Shaping a nanobody against a winged helix-turn-helix domain

The surface this nanobody covers is largely helical, with small alanines lying among larger hydrophobic, polar and charged side chains. It belongs to a winged helix-turn-helix domain-containing protein from Gilvibacter. Every structure and binding effect described here, however plausible, is computed rather than measured.

Target sequence: MSLEIKSRIWIEKDGQTLLGHGRVQLLAAIEATGSLSAAAKSISLSYKKAWRLLDEMNTTAATPLVVTSVGGKDGGGAQLTEAGTQIVASFNHIRSECDKLLDQLSKQLPPA

Starting nanobody: EVQLVESGGGLVQAGGSLRLSCVASGIIFDDDVLAWYRQPPGNERDWVATIINKNTGYADSVKGRFTVSRDNAKNTLYLQMNSLEPEDTATYYCWDFFRRIWGQGTLVTVSS

Computed backbone of the complex, before any changes:
């Protein structure tokens, strides 16, 4: 029987949440689908909540993380900006390094 | 190095069944959000199915015919495809939302 240390990390800018687990999933879904509506559906998130998270991220960030377009021949679209791609990559790297450390520390826990 | 490898594609007659597999190396699928996408010849990549822990979601075009599942002990994501139609012809891809990586794809051809 082994114990595992769990953590939740998020990035703040000026006291406001910028990125966390759920927001990174939404950004990944936008990257995969090119649409906020399709992205929300693919991760079981309501469209209203997806819009709110996108708006919060773009308002908090120094430059927008996602650009959207209103209807064309295929409807509206969404894409990550260069900044969006870079911050997601940074978040994933940081989480990976934290996970490695927590794995090492989990081995130091006494048996329960 | 993390890699996703799809397999199980091939030629099948309409009404037939196939089971696709996506095996990960360098990661464990625990708690990850994973999906199947497909790219019909000459078209954009379309979302097919997502699994988030024990919850699943499907595109309308495959609902009731396709089932996504995973076996964490084998580190494998599956897509069971039943009642296949010529419109299901596509290269099928596995997507890891958090790590933002695609597999190489496996071709499914459904003949009439």
């Amino acid at each position: 029987m082994s114990l595992e240390i769990k953590s939740r990390i998020w990035i703040e800018k000026d006291g406001q949440t910028l990125l966390g687990h759920g927001r990174v999933q939404l950004l990944a879904a936008i990257e995969a689908t090119g649409s906020l509506s399709a992205a929300a559906k693919s991760i079981s998130l309501s469209y209203k909540k997806a819009w709110r998270l996108l708006d919060e991220m773009n308002t908090t960030a120094a430059t927008p993380l996602v650009v959207t377009s209103v209807g064309g021949k295929d409807g509206g679209g969404a894409q990550l900006t260069e900044a969006g791609t870079q911050i997601v990559a940074s978040f994933n790297h940081i989480r990976s390094e934290c996970d490695k450390l927590l794995d090492q520390l989990s081995k130091q826990l006494p048996p329960a | 190095e993390v890699q996703l490898v799809e397999s199980g594609g091939g030629l099948v007659q309409a009404g037939g069944s196939l089971r696709l597999s996506c095996v990960a190396s360098g990661i464990i699928f625990d708690d990850d959000v994973l999906a199947w996408y497909r790219q019909p010849p000459g078209n954009e990549r379309d979302w097919v199915a997502t699994i988030i822990n024990k919850n699943t979601g499907y595109a309308d075009s495959v609902k009731g015919r396709f089932t996504v599942s995973r076996d964490n002990a084998k580190n494998t994501l599956y897509l069971q495809m039943n009642s296949l139609e010529p419109e299901d012809t596509a290269t099928y891809y596995c997507w890891d939302f958090f790590r933002r990586i695609w597999g190489q794809g496996t071709l499914v051809t459904v003949s009439s």

Residues are numbered sequentially along each chain, not by an antibody scheme. In the binder's CDR3, W95 and F97 lie against target A28, F98 meets target N92 and R95, and R100 forms a salt bridge with target E31. Binder V33 in CDR1 touches target Q25, and I52 in CDR2 touches target I43. Each design below changes the working design, meaning the best binder so far, which at first is the starting nanobody.

Design 1 makes the changes V33I/N55T, and checked in silico it looks like a downgrade. Binder I33 touches target Q25 as valine did, while T55 brushes target S44, where asparagine had no steady partner. The pose shifts: binder F29 reaches target D99, but binder W95 loses target A28 and W102 loses target A32. Those lost tryptophan contacts may explain the decline, though neither change can be singled out.

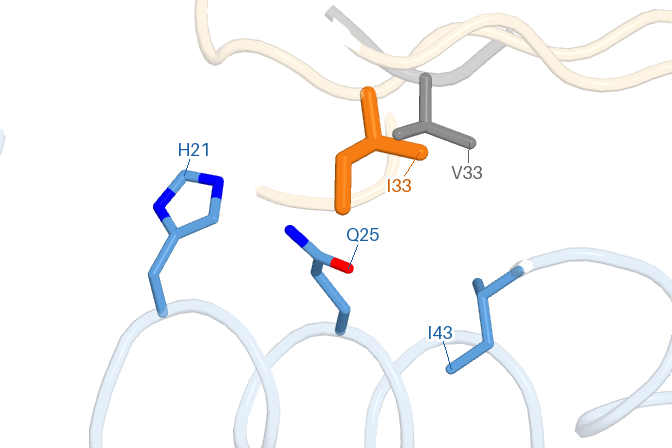
V33I beside target H21, Q25 and I43, with the old side chain gray, the new one orange and target residues blue. Throughout, dashed lines are the polar contacts of just the one model drawn; only those that persist from model to model count as bonds in the text.

Design 2, F97Y/R100V, probably binds about as tightly as the working design. Binder Y97 keeps the phenylalanine's contacts with target A28, A29 and I43, adds Q25, and hydrogen-bonds to S42. Binder V100 stays against target A28 and V88 but touches E31 without a salt bridge. Elsewhere, binder F29 meets target D99 and the backbone of binder D31 bonds to target H21. Gains and losses may cancel, and neither change is kept.

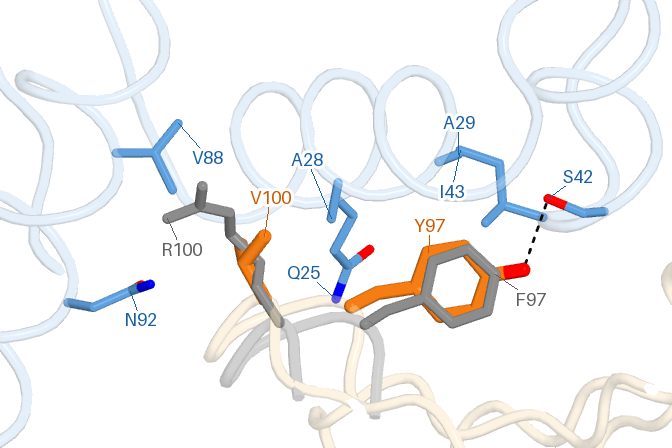
F97Y/R100V among target Q25, A28, A29, S42, I43 and V88.

In design 3, I52M/F98Q is predicted to disfavor complex formation strongly. Binder I52 had rested on target I43, while F98 lay against target N92 and R95 and bonded to N92 through its backbone. The variant cannot be placed reliably on the target, so no new contacts are available to apportion the loss.

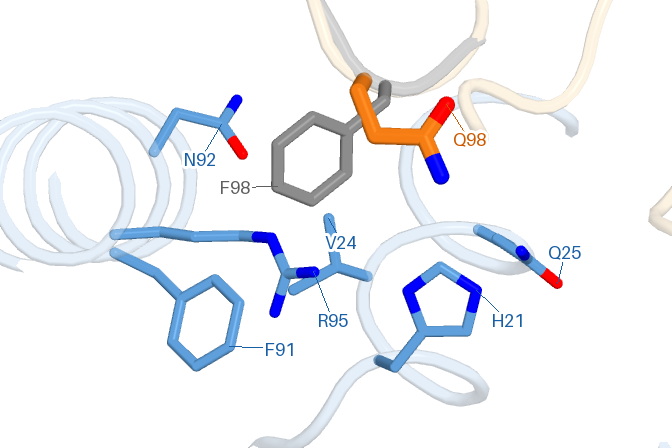
F98Q near target H21, Q25, N92 and R95.

Design 4 tests F97Y alone, which in silico comes out weaker. The ring still covers target A28, A29 and I43, the added hydroxyl allows a hydrogen bond to target S42, and binder F98 gains target H21. These contacts do not explain the decline. A new hydrogen bond need not be a net gain, since both partners must give up water to form it.

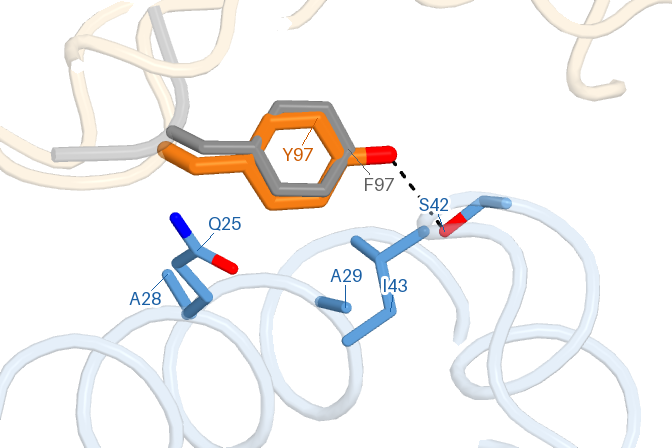
F97Y with target A28, A29, S42 and I43.

Design 5, I52M/R100V, probably leaves the binder holding the target less tightly. It replaces the isoleucine on target I43 and the arginine paired with target E31. Losing that charge pair could contribute, but the modelled pose is too uncertain to say.

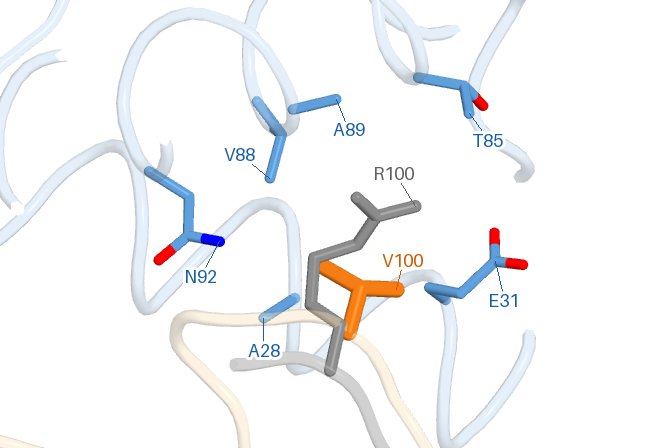
R100V near target A28, E31 and V88.

In design 6, F97Y/F98Q seems to leave predicted complex formation unaffected. Binder Y97 again adds a bond to target S42. Binder Q98 gives up the ring's packing against target N92 and R95, keeps the backbone bond to N92, and both touches and hydrogen-bonds to target H21. Since F97Y alone does worse, glutamine appears to compensate in this setting, though the pair is not adopted.

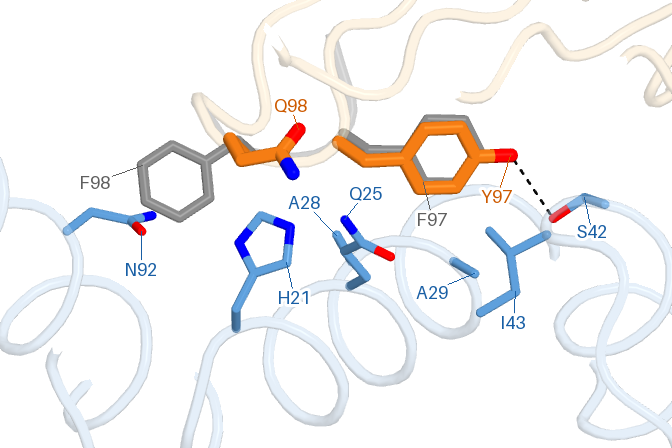
F97Y/F98Q with target H21, A28, S42, I43 and N92.

Design 7 isolates I52M, and the computation marks it as a downgrade. A branched side chain on target I43 becomes a longer, more flexible one. No dependable pose emerges, so the reason remains open.

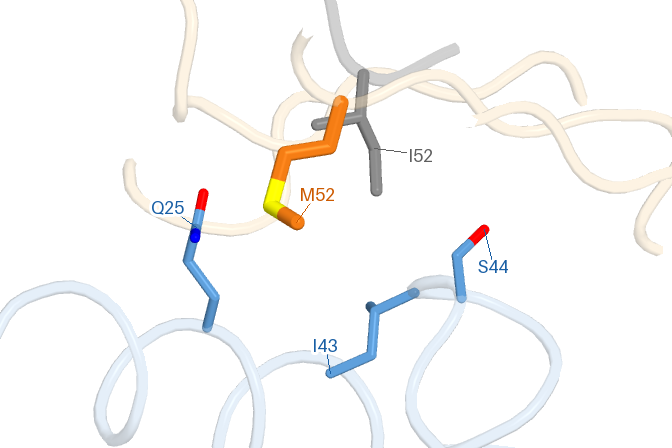
I52M near target Q25, I43 and S44.

Design 8, R100V alone, is expected to bind much less tightly, and it too lacks a trustworthy pose. Arginine offers a hydrocarbon stem to target A28 and V88 and a positive tip to target E31, whereas valine is short and neutral. Yet the same valine is tolerated beside Y97 in design 2, so its cost evidently depends on its neighbors.

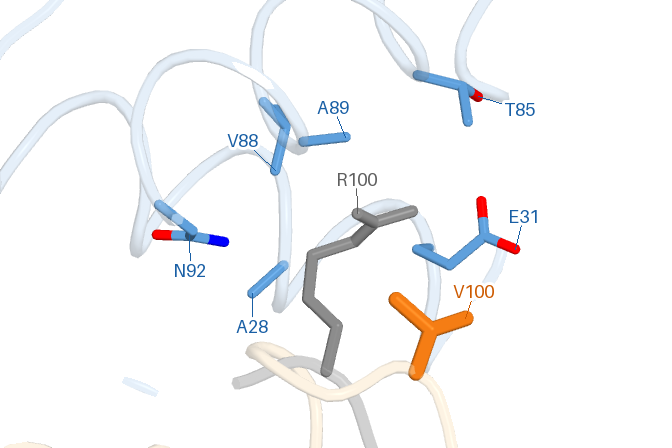
R100V beside target A28, E31, V88 and N92.

Relative to the working design, F97Y/R100M in design 9 is predicted to favor complex formation. Binder Y97 keeps the ring contacts and bonds to target S42. Binder M100 gives up the salt bridge but lies along target A28, E31 and V88 and newly reaches L80. As F97Y alone is unfavorable, methionine appears to make the difference, at least alongside tyrosine, perhaps by fitting the hydrophobic patch at target L80 and V88. Both changes enter the working design.

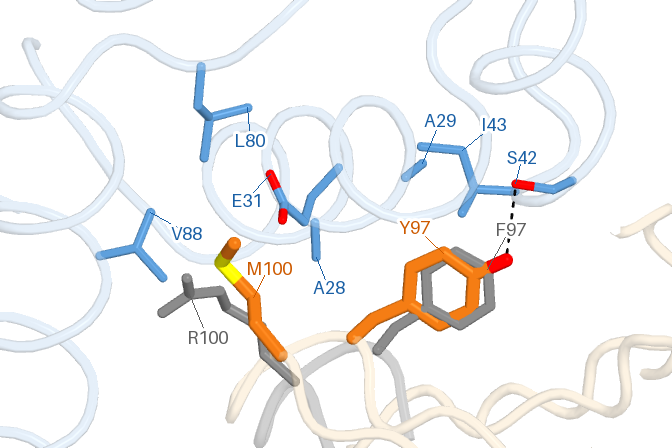
F97Y/R100M among target A28, E31, S42, I43, L80 and V88.

Design 10, F29I/D32Y, looks like a wash when checked in silico. In the working design, binder F29 touches target D99 and binder D32 just grazes target R95. Neither replacement finds a steady partner, which suggests that these CDR1 contacts contribute little here. The changes are set aside.

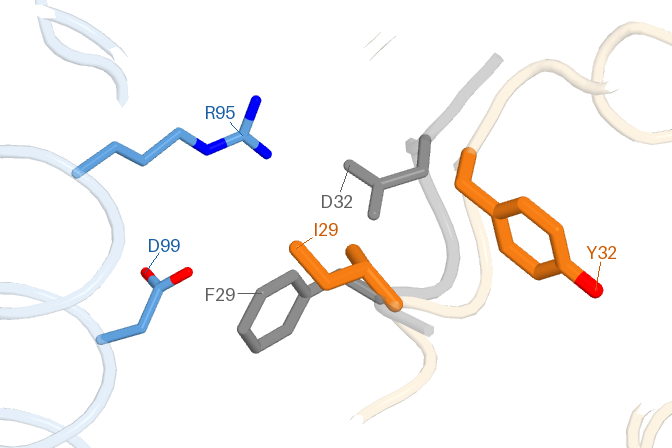
F29I/D32Y near target R95 and D99.

Design 11, F98L/M100D, probably binds far less tightly, and its placement is unreliable. It removes the binder's ring from target N92 and R95 and its methionine from target L80 and V88. Aspartate would bring a negative charge close to target E31 and to hydrophobic side chains. That is a plausible penalty, but the leucine may share the blame.

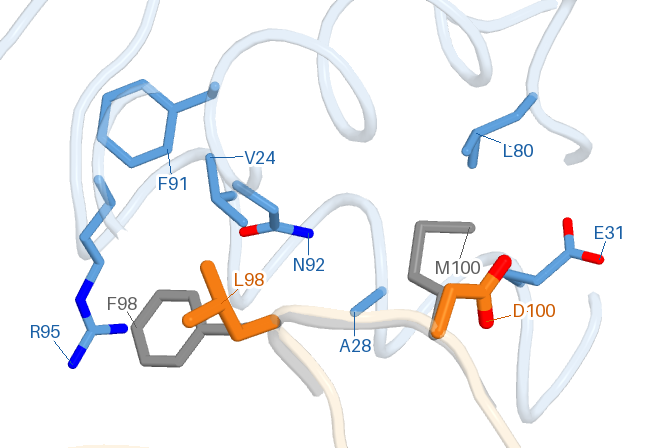
F98L/M100D laid onto the earlier design's pose, near target A28, E31, L80, N92 and R95.

In design 12, Y97M is predicted to disfavor the complex. Methionine still touches target A28, A29 and I43 but loses the hydrogen bond to S42. The flat, rigid ring may matter as much as that bond, since adding the hydroxyl alone does not help in design 4.

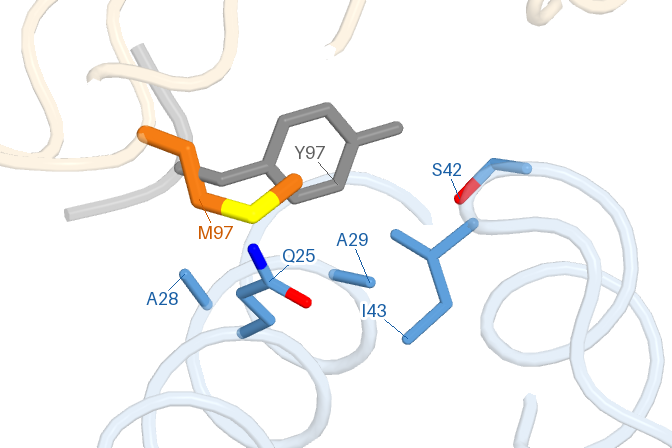
Y97M with target A28, A29, S42 and I43.

Design 13 returns to I52M, which in silico looks like an upgrade. In the current working design, binder I52 makes only glancing contact with target I43, and the longer methionine settles against it. The same change is unfavorable in the starting nanobody, where isoleucine already sits on I43. Extra reach may therefore pay only once the CDR3 changes have loosened this contact. M52 joins Y97 and M100 in the working design.

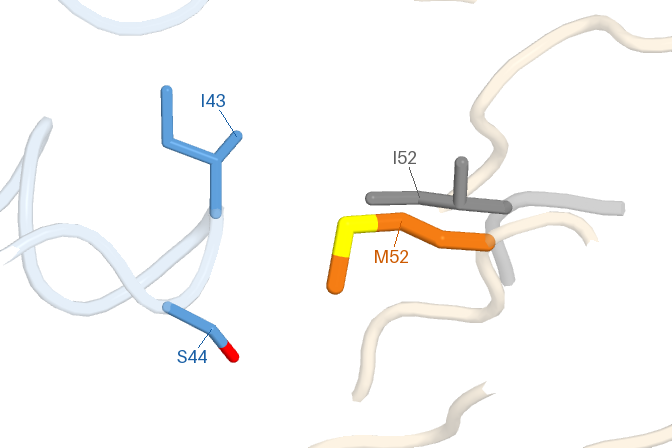
I52M beside target I43 and S44.

Design 14, F98E/R99Q, is expected to hold the target much more weakly. Binder F98 now lies against target H21 and R95, while binder R99 only skims target N92. The changes remove a ring and a positive charge and introduce a negative one. Glutamate might seem a natural partner for target R95, but no credible pose results, and the two effects cannot be separated.

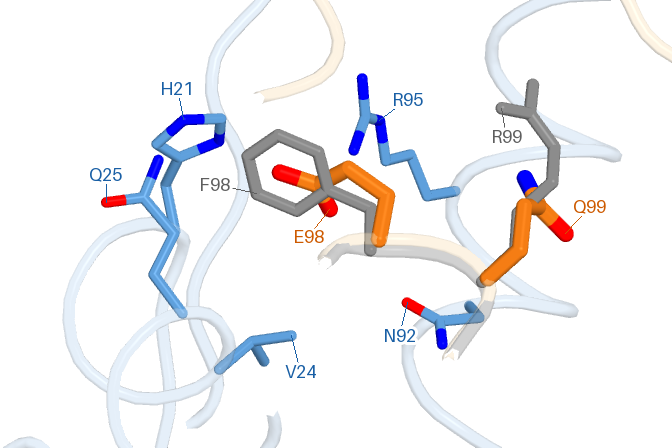
F98E/R99Q laid onto the earlier design's pose, near target H21, Q25, N92 and R95.

In design 15, F98Q seems to leave modelled complex formation unchanged. Glutamine touches and hydrogen-bonds to target H21 and Q25, and its backbone bonds to target N92. The ring's contact with target R95 disappears, as does the salt bridge from binder D32 to that arginine. Polar bonds apparently stand in for aromatic packing at about equal value, and F98 stays.

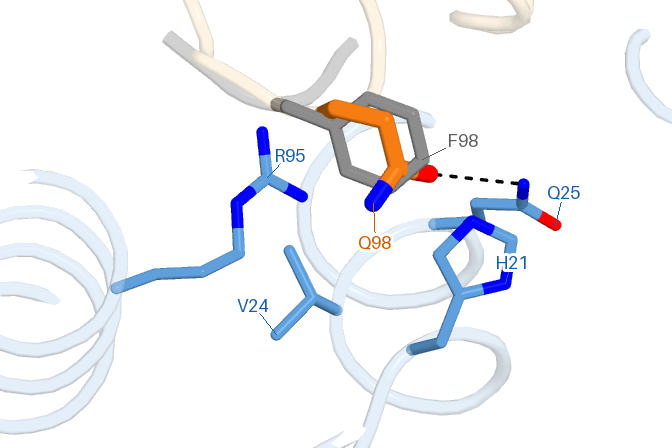
F98Q with target H21, V24, Q25 and R95.

Design 16, N55T, is another wash by computation. Neither asparagine nor threonine holds a steady contact with the target, as suits a position outside the interface, and N55 stays. This hints that V33I is the more likely culprit in design 1, although the background differs.

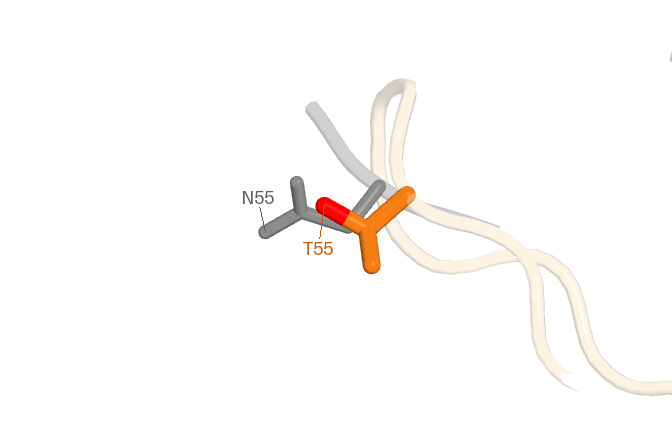
N55T, with no target residue close enough to be drawn.

Design 17, V33H/Y97V, probably leaves the binder attached far less tightly. Binder H33 keeps target Q25 and adds I43. Binder V97 touches target Q25 and A28 but loses A29, I43 and the bond to S42. Valine is likely too short to fill the ring's space, in keeping with the predicted loss for Y97M, though histidine may also do harm.

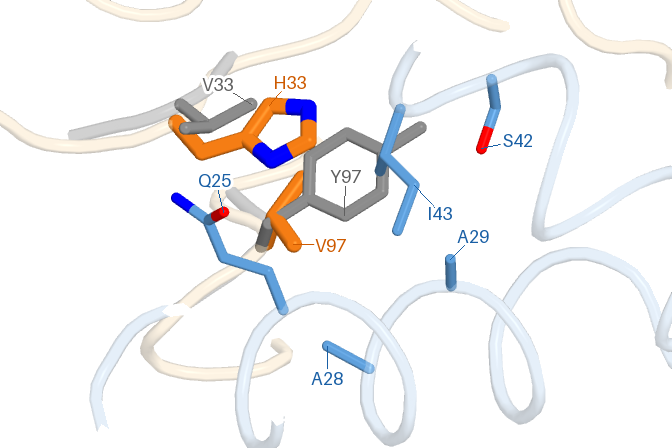
V33H/Y97V among target Q25, A28, A29, S42 and I43.

Relative to the working design, M52W/W95V in design 18 is predicted to disfavor complex formation strongly. Binder W52 keeps target I43 and adds S44, but V95 has no lasting contact where tryptophan covered target A28, E31 and A32. Alanines leave room for a broad side chain, so losing that cover is a likely cause, although the bulk at position 52 is not tested separately.

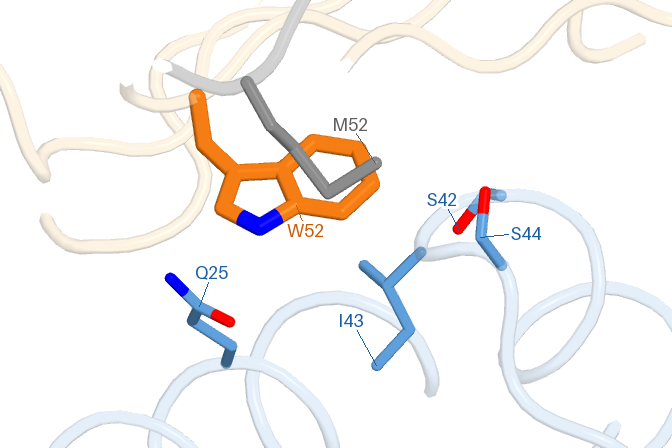
M52W beside target Q25, S42, I43 and S44.

The best design overall is design 13, carrying I52M/F97Y/R100M. It is predicted to bind far better than the starting nanobody, with moderate confidence in the modelled interface.

Final nanobody: EVQLVESGGGLVQAGGSLRLSCVASGIIFDDDVLAWYRQPPGNERDWVATIMNKNTGYADSVKGRFTVSRDNAKNTLYLQMNSLEPEDTATYYCWDYFRMIWGQGTLVTVSS

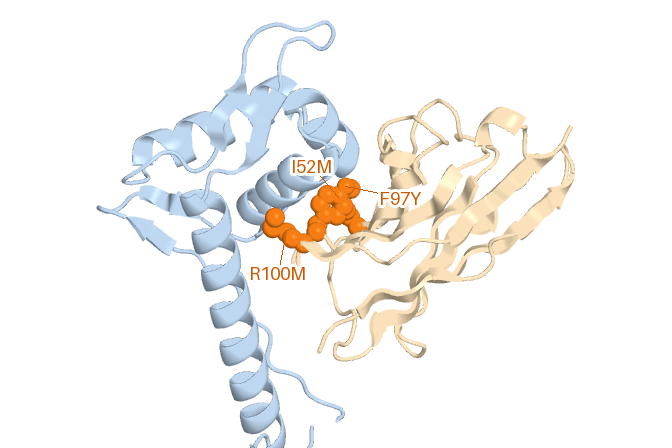
The whole final complex, with the target pale blue, the binder pale orange and the side chains that differ from the start as orange spheres.

For this target, the predictions favor broad aromatic side chains over the helical alanines. Binder W95 covers target A28, E31 and A32, while Y97 spans target A28, A29 and I43 and bonds to S42. A long, neutral methionine at binder position 100 reaches target L80 and V88, and with Y97 and M100 present, methionine at 52 suits target I43. Binder position 98, facing target H21, accepts phenylalanine or glutamine, and position 55 accepts asparagine or threonine.

Around this core lie contacts that are retained but mostly untested. Binder V33 meets target Q25, framework Y37 and W102 meet target A32, W47 meets target K41 and S42, and T50 bonds to the backbone of target S42. Binder D30 and D32 form salt bridges with target K6 and R95.

The predictions argue against replacing the rings at binder positions 95 and 97 with smaller side chains and against acidic residues at 98 or 100, though most of that evidence comes from paired changes. They also favor judging each change in its context, since tyrosine at 97 and methionine at 52 each weaken predicted binding when introduced alone into the starting nanobody, yet both belong to the best design.